# Nanobody design against a Bacteroidota HPt domain-containing protein

The target was an HPt domain-containing protein from Bacteroidota.

Target sequence: MEQPNLNYIKELSGGDAGFEKKLIGVVQTELPQEIAEYEGNMNDSAFAKAAENVHKIKHKLGIVGLEKGYELAIAYEDELKEGKSTLKEEFDSILTAVIHFIKDL

Starting nanobody, numbered sequentially along the chain: QVQLVESGGGLVQAGGSLRLSCAASGSISDMYDMGWYRQAPGKQRELVATILNDGTKLYADSVKGRFTISRDNAKNTVYLQMNSLKPEDTAVYYCRHPTPGPKGGKSYWGQGTQVTVSS

Folding the sequences together gives this model.
């Protein structure tokens, strides 16, 4: 099973610990807010707005090294634009794992 | 595959400005994070600035306030505006596109462009 990790952040930071810390901070600050907006829009059945949230969240999934999670989020964003939510359970499971991961950084 | 081509380097007097461009082509990912790096003679390559796909910009402390990274997504081009240049900024400047995944450090690099700042 694919796990969140810091490999992409380390590549993007080029070994600079200060840059790495800044990138981790961006994810820790932004991702919970983006998830809360996503959850609110899903609760309102506002699937087009939820797709916009998933667009931002998918980038964060890539930042924390989830290649398969990133591809799932692409498909999920597309189906939400069409009013479908068949991938919701799998996507939300990924979000739970990522939130747990970033808490301990 | 992704190809990156830098341009805009040259010789400039201290206090001057240069604008670097990095044109990307090929199979560019939706996860279009880009960075500028530099390497001075005898030194290790260092990160200068990063622009994330969502527009978030990060700078090394040594260039903050003087350099600005920006992007034109329609042209797949990333820019580095370098103002108030110092001799310490003399280096070969590279752009880089990292990609995530198990092949992991599949980073695409440009050939580099020389920036020389004279006193």
């Amino acid at each position: 099973m694919e796990q969140p990790n810091l490999n992409y952040i380390k590549e993007l930071s080029g070994g600079d610990a200060g840059f790495e810390k800044k990138l981790i901070g961006v994810v820790q600050t932004e991702l919970p807010q983006e998830i809360a907006e996503y959850e609110g829009n899903m609760n309102d059945s506002a699937f087009a707005k939820a797709a916009e949230n998933v667009h931002k969240i998918k980038h964060k999934l890539g930042i924390v090294g989830l290649e398969k999670g990133y591809e799932l989020a692409i498909a999920y964003e597309d189906e939400l634009k069409e009013g479908k939510s068949t991938l919701k359970e799998e996507f939300d499971s990924i979000l739970t794992a990522v939130i747990h991961f970033i808490k301990d950084l | 595959q992704v190809q990156l081509v830098e341009s805009g380097g040259g010789l400039v007097q201290a206090g001057g400005s240069l604008r670097l461009s990095c044109a990307a082509s090929g199979s560019i990912s939706d996860m279009y994070d880009m960075g500028w790096y530099r390497q001075a003679p005898g030194k290790q390559r260092e990160l200068v600035a990063t622009i994330l796909n969502d527009g978030t910009k990060l700078y090394a402390d040594s260039v903050k306030g003087r350099f600005t990274i920006s992007r034109d997504n329609a042209k797949n081009t990333v820019y580095l505006q370098m103002n108030s240049l110092k001799p310490e900024d003399t280096a070969v400047y590279y752009c880089r596109h990292p990609t995530p995944g198990p092949k992991g450090g599949k980073s695409y690099w440009g050939q580099g462009t020389q920036v020389t700042v004279s006193s």

Every structure and outcome described here was predicted by computation, and none was measured.

## Candidate 1

The binder changes L to A at position 52 and L to F at position 58 came out far behind the starting design in the prediction. These CDR2 leucines had covered a largely hydrophobic patch, L52 against target L12, L23 and H59, and L58 against target F19 and L23. The candidate could not be placed reliably on the target, so its contacts offered no explanation.

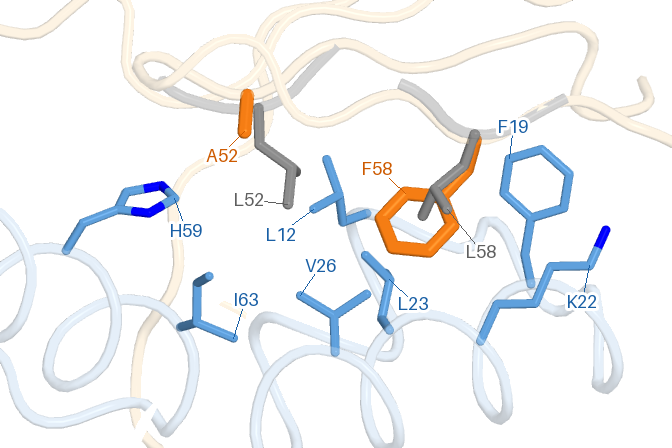
L to A at position 52 and L to F at position 58, overlaid on the earlier pose, with old side chains gray, new ones orange and target residues including F19, L23 and H59 blue. These views use one predicted model apiece and draw its polar contacts as dashes; the text counts only contacts that most of the models share.

## Candidate 2

With L to F at position 52 and L to I at position 58, the binder underperformed the baseline in silico. Both positions kept their partners, while F52 added target I63 and I58 added target K22. Side-chain shape may therefore have mattered more here than extra contact.

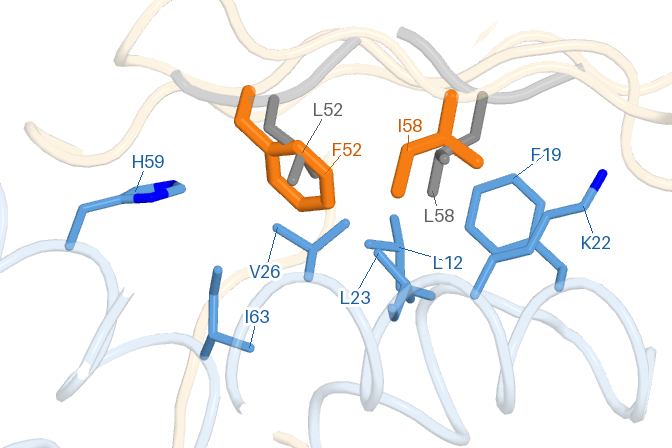
L to F at position 52 and L to I at position 58, near target K22, L23 and I63.

## Candidate 3

P to I at position 98 and K to G at position 103, both in CDR3, came out far ahead in the prediction and became the baseline. The proline had rested against target Y8 and L12, whereas isoleucine kept only Y8. Position 103 went from having no stable partner to grazing target E67.

Elsewhere, binder M31 traded target Y8, G62 and I63 for H55 and K58, and binder P100 reached target G62. Removing a proline and adding a glycine may have let the loops settle better, though neither change was tested alone.

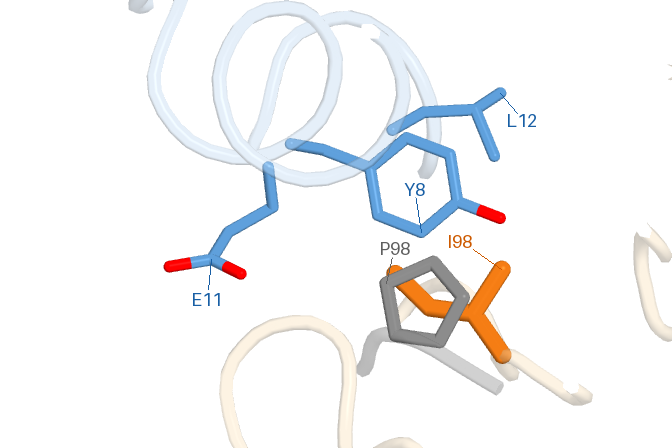
P to I at position 98, with target Y8, E11 and L12.

## Candidate 4

Pairing L to F at position 58 with G to Y at position 101 left the binder far behind in the prediction. F58 added target K22 and V26 to F19 and L23, and Y101 leaned on target Y70, which the glycine had only brushed. However, binder D54, T56 and Y59 lost their respective contacts with target K60, V26 and K22, suggesting that the added bulk disturbed CDR2.

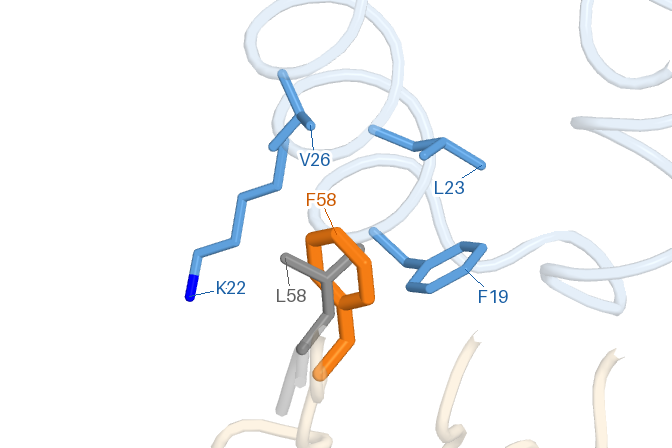
L to F at position 58, with target F19, K22, L23 and V26.

## Candidate 5

N to Y at position 53 and P to K at position 102 outperformed the baseline in silico, and both were carried forward. The asparagine had met only target H59. Tyrosine kept that contact, lay against target H55 and hydrogen-bonded to it, while binder L58 gained target K22 and V26.

K102 gave up the proline's packing against target Y70 and E71 for a glancing contact with E67. Tyrosine, whose ring and hydroxyl suit a pair of histidines, seemed the likelier contributor, but its effect was not isolated.

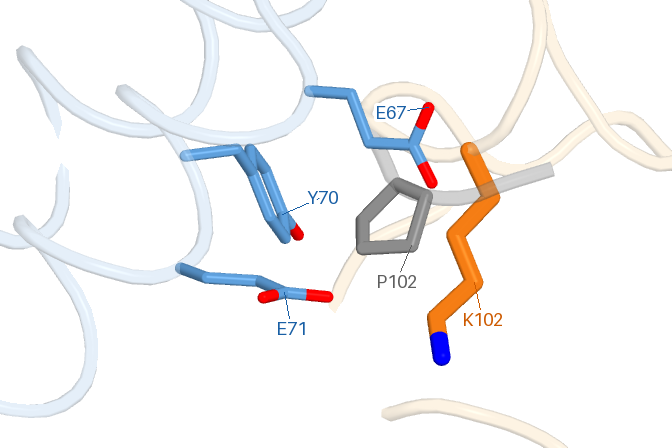
P to K at position 102, with target E67, Y70 and E71.

## Candidate 6

A candidate carrying R to H at position 96 and I to W at position 98 underperformed heavily in silico. The arginine had held target E11 through a salt bridge and a hydrogen bond to its backbone. Histidine, shorter and usually neutral, only grazed target L12. W98 extended beyond target Y8 to G62 and I63, but binder D33 and Y53 lost their hydrogen bonds to target Y8 and H55. The polar losses probably outweighed the new packing.

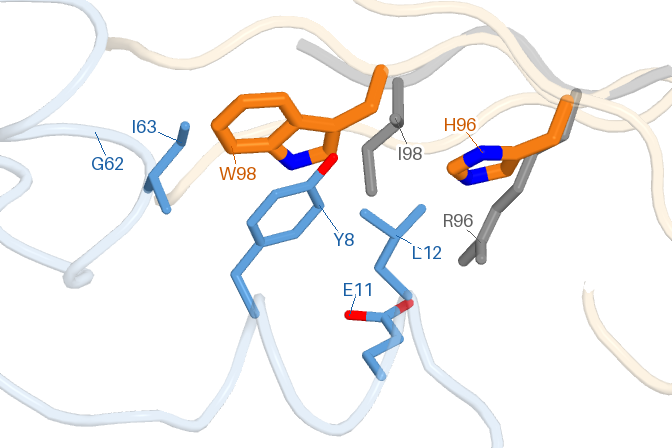
R to H at position 96 and I to W at position 98, near target Y8, E11 and I63.

## Candidate 7

Y to N at position 59 and P to H at position 100 came out behind in the prediction. Binder position 59 kept its hydrogen bond to target K22, which used the binder's backbone. H100 retained target Y8, G62 and Y70 and added H59. The cost may have lain in CDR2, where L52 lost target L23 and L58 lost target K22 and V26.

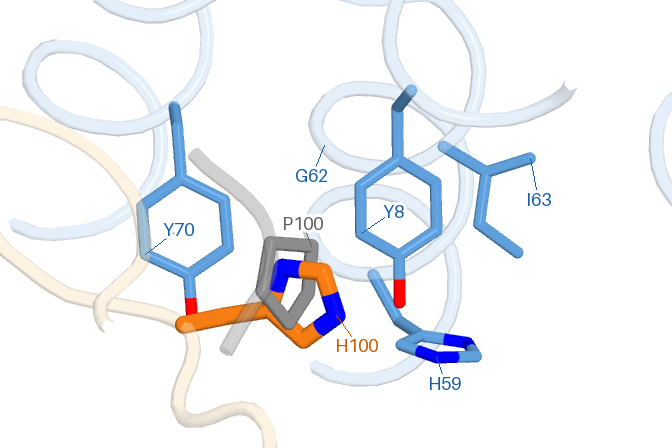
P to H at position 100, with target Y8, H59, G62 and Y70.

## Candidate 8

After L to I at position 52 and L to N at position 58, the binder underperformed in silico. Its pose moved, and I52 exchanged target L23 and H59 for L12. N58 kept target F19 and hydrogen-bonded to D16, but let go of K22, L23 and V26. A polar amide was probably a poor substitute for leucine on this greasy surface.

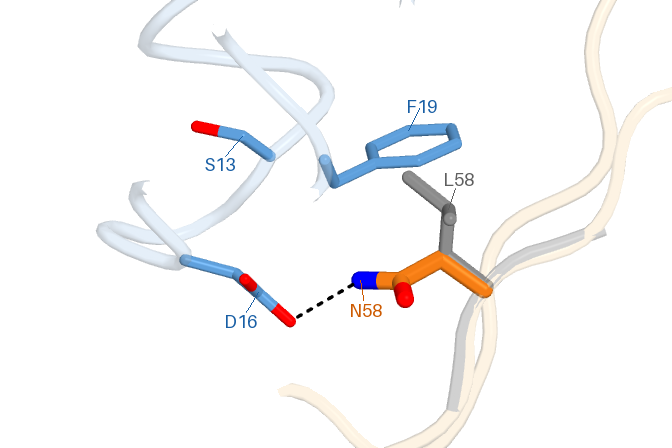
L to N at position 58, with the old binder overlaid on the new pose beside target S13, D16 and F19.

## Candidate 9

Combining Y to L at position 53 with G to F at position 101 put the candidate far behind in the prediction. L53 still met target H59 but, lacking the ring and hydroxyl, lost H55, as did binder M31. F101 made firmer contact than glycine with target G62, E67 and Y70, which apparently did not compensate.

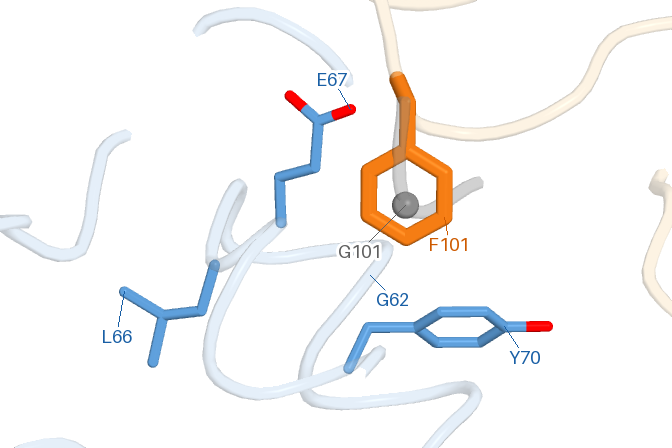
G to F at position 101, with target G62, L66, E67 and Y70.

## Candidate 10

In CDR1, M to K at position 31 and D to Y at position 33 underperformed by a wide margin in silico. The methionine had spanned target H55, K58, H59 and Y70, whereas lysine found no lasting partner, perhaps repelled by target K58. Y33 still hydrogen-bonded to target H59 but replaced the aspartate's bond to target Y8 with packing. Binder Y53 also left target H55.

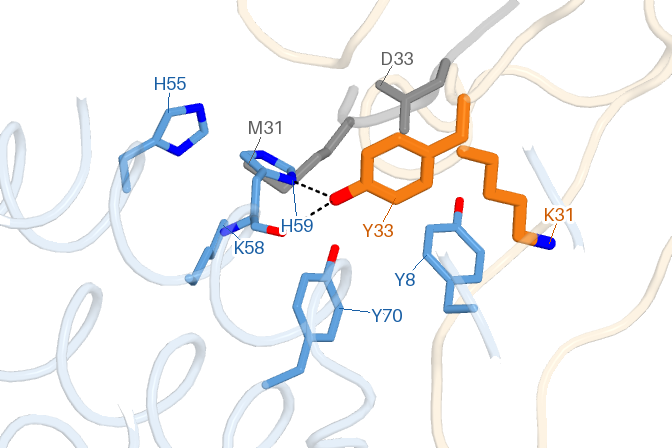
M to K at position 31 and D to Y at position 33, near target Y8, H55, K58 and H59.

## Candidate 11

D to T at position 33, together with G to Y at position 101, came out far behind in the prediction. The aspartate had bridged target Y8 and H59 with hydrogen bonds. Threonine kept the Y8 bond and touched target L12, but lost H59, suggesting that the bridge needed a carboxylate. Y101 merely skimmed target E67, and binder M31 lost target H55 and K58.

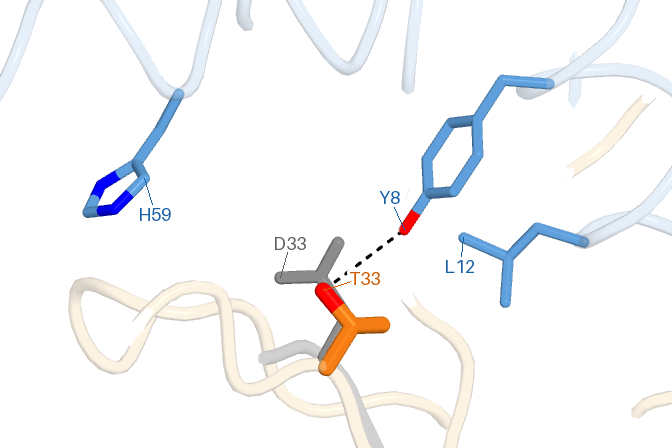
D to T at position 33, with target Y8, L12 and H59.

## Candidate 12

With D to N at position 33 and I to G at position 98, the binder greatly underperformed in silico. Despite its similar size, asparagine made neither of the aspartate's hydrogen bonds. G98 replaced side-chain packing against target Y8 with a backbone hydrogen bond. The binder changed pose and its M31 left target H55, K58 and H59, so one or both original residues probably helped set its orientation.

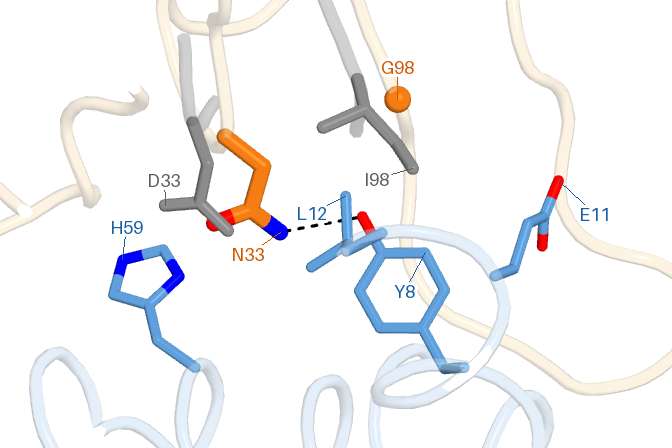
D to N at position 33 and I to G at position 98, near target Y8, L12 and H59.

## Candidate 13

D to G at position 54 and T to E at position 99 came out ahead in the prediction and joined the baseline. Binder D54 had sat near the like charges of target E30 and E34, and had already lost its salt bridge to target K60. Glycine removed that charge, and binder T56 gained a hydrogen bond to target E30. Position 99 only brushed target Y8 before and after, so relief of repulsion was a plausible, though unisolated, cause.

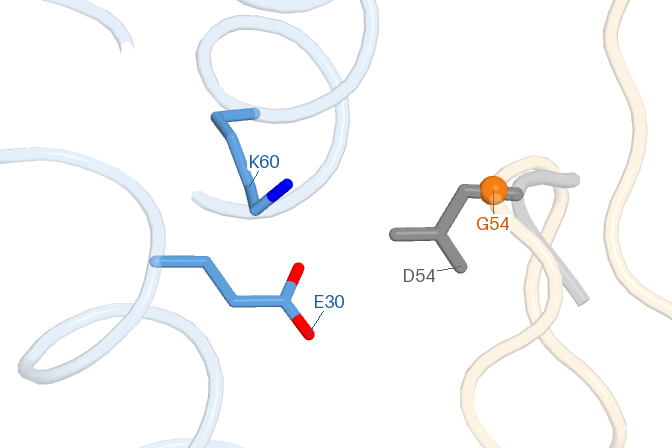
D to G at position 54, with target E30 and K60.

## Candidate 14

The pair Y to A at position 53 and G to P at position 101 underperformed in silico. Alanine kept target H59 but lost H55, and proline, like glycine, made only faint contact. Binder M31 also lost target H55, K58 and H59, hinting that the tyrosine or the flexible glycine had helped seat it.

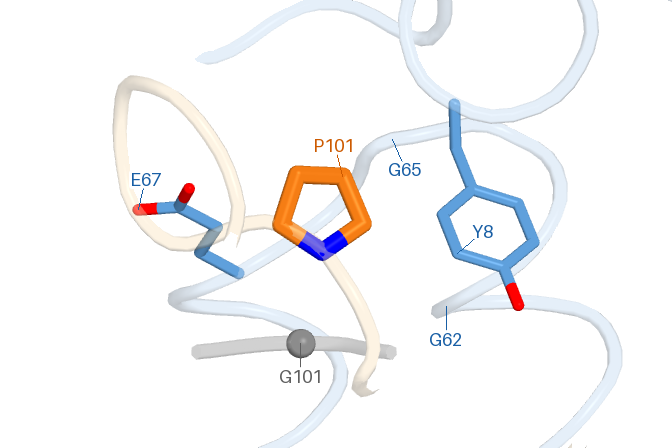
G to P at position 101, with the old binder overlaid on the new pose beside target Y8, G62 and E67.

## Candidate 15

Changing D to Y at position 30 and Y to H at position 53 left the binder behind in the prediction. Binder position 30, previously without a stable partner, just grazed target H55. H53 preserved the contact with target H59 and the hydrogen bond to H55, but not the packing against H55. Binder M31 again lost target H55, K58 and H59, so that hydrogen bond alone seemed insufficient.

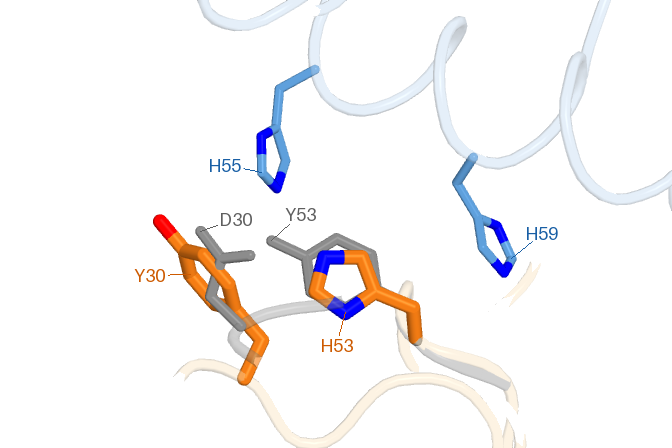
D to Y at position 30 and Y to H at position 53, with target H55 and H59.

## Candidate 16

L to I at position 58 and E to Y at position 99 underperformed the baseline in silico. I58 kept target F19, K22, L23 and V26, and position 99 still only brushed target Y8. Binder K102 gained a salt bridge to target E71, while binder G103 lost its backbone hydrogen bond to target E67. These contacts did not clearly explain the result.

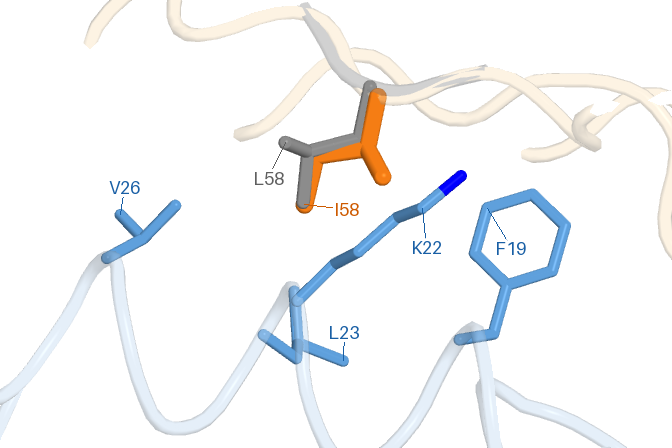
L to I at position 58, with target F19, K22, L23 and V26.

## What the predictions favored

Candidate 13 was the best overall and came out far ahead of the start in the prediction, with a confidently modelled interface. It carried Y53, G54, I98, E99, K102 and G103.

Final sequence: QVQLVESGGGLVQAGGSLRLSCAASGSISDMYDMGWYRQAPGKQRELVATILYGGTKLYADSVKGRFTISRDNAKNTVYLQMNSLKPEDTAVYYCRHIEPGKGGGKSYWGQGTQVTVSS

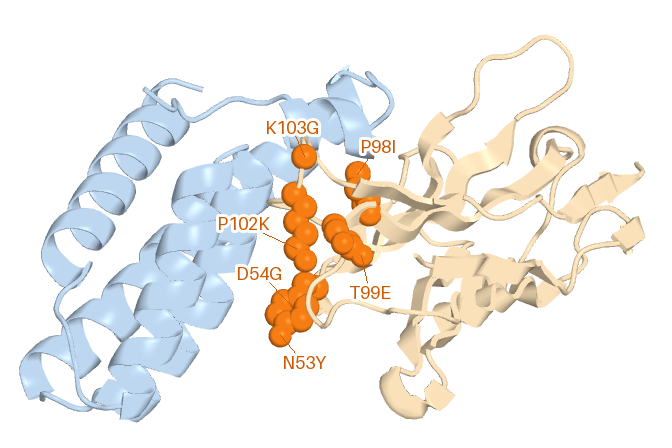
The final complex, with the target pale blue, the binder pale orange and side chains that differ from the start as orange spheres.

Because changes came in pairs, preferences at single positions remained inferences. The predictions favored leucines at binder positions 52 and 58 over the target's hydrophobic patch of F19, L23 and V26. Around target H55 and H59, they favored a flexible, nonpolar methionine at 31 and a tyrosine at 53 able both to pack and to hydrogen-bond. Binder I98 and P100 covered target Y8.

The main polar anchors appeared to be binder D33, bridging target Y8 and H59, and binder R96, paired with target E11. Framework residues Y37, L47 and D61 also made contact but were never varied.

The predictions leaned toward glycine at binder positions 54, 101 and 103. They argued against an acid facing target E30 and E34, a bulky or rigid residue at 101, and any new packing bought at the expense of the polar anchors.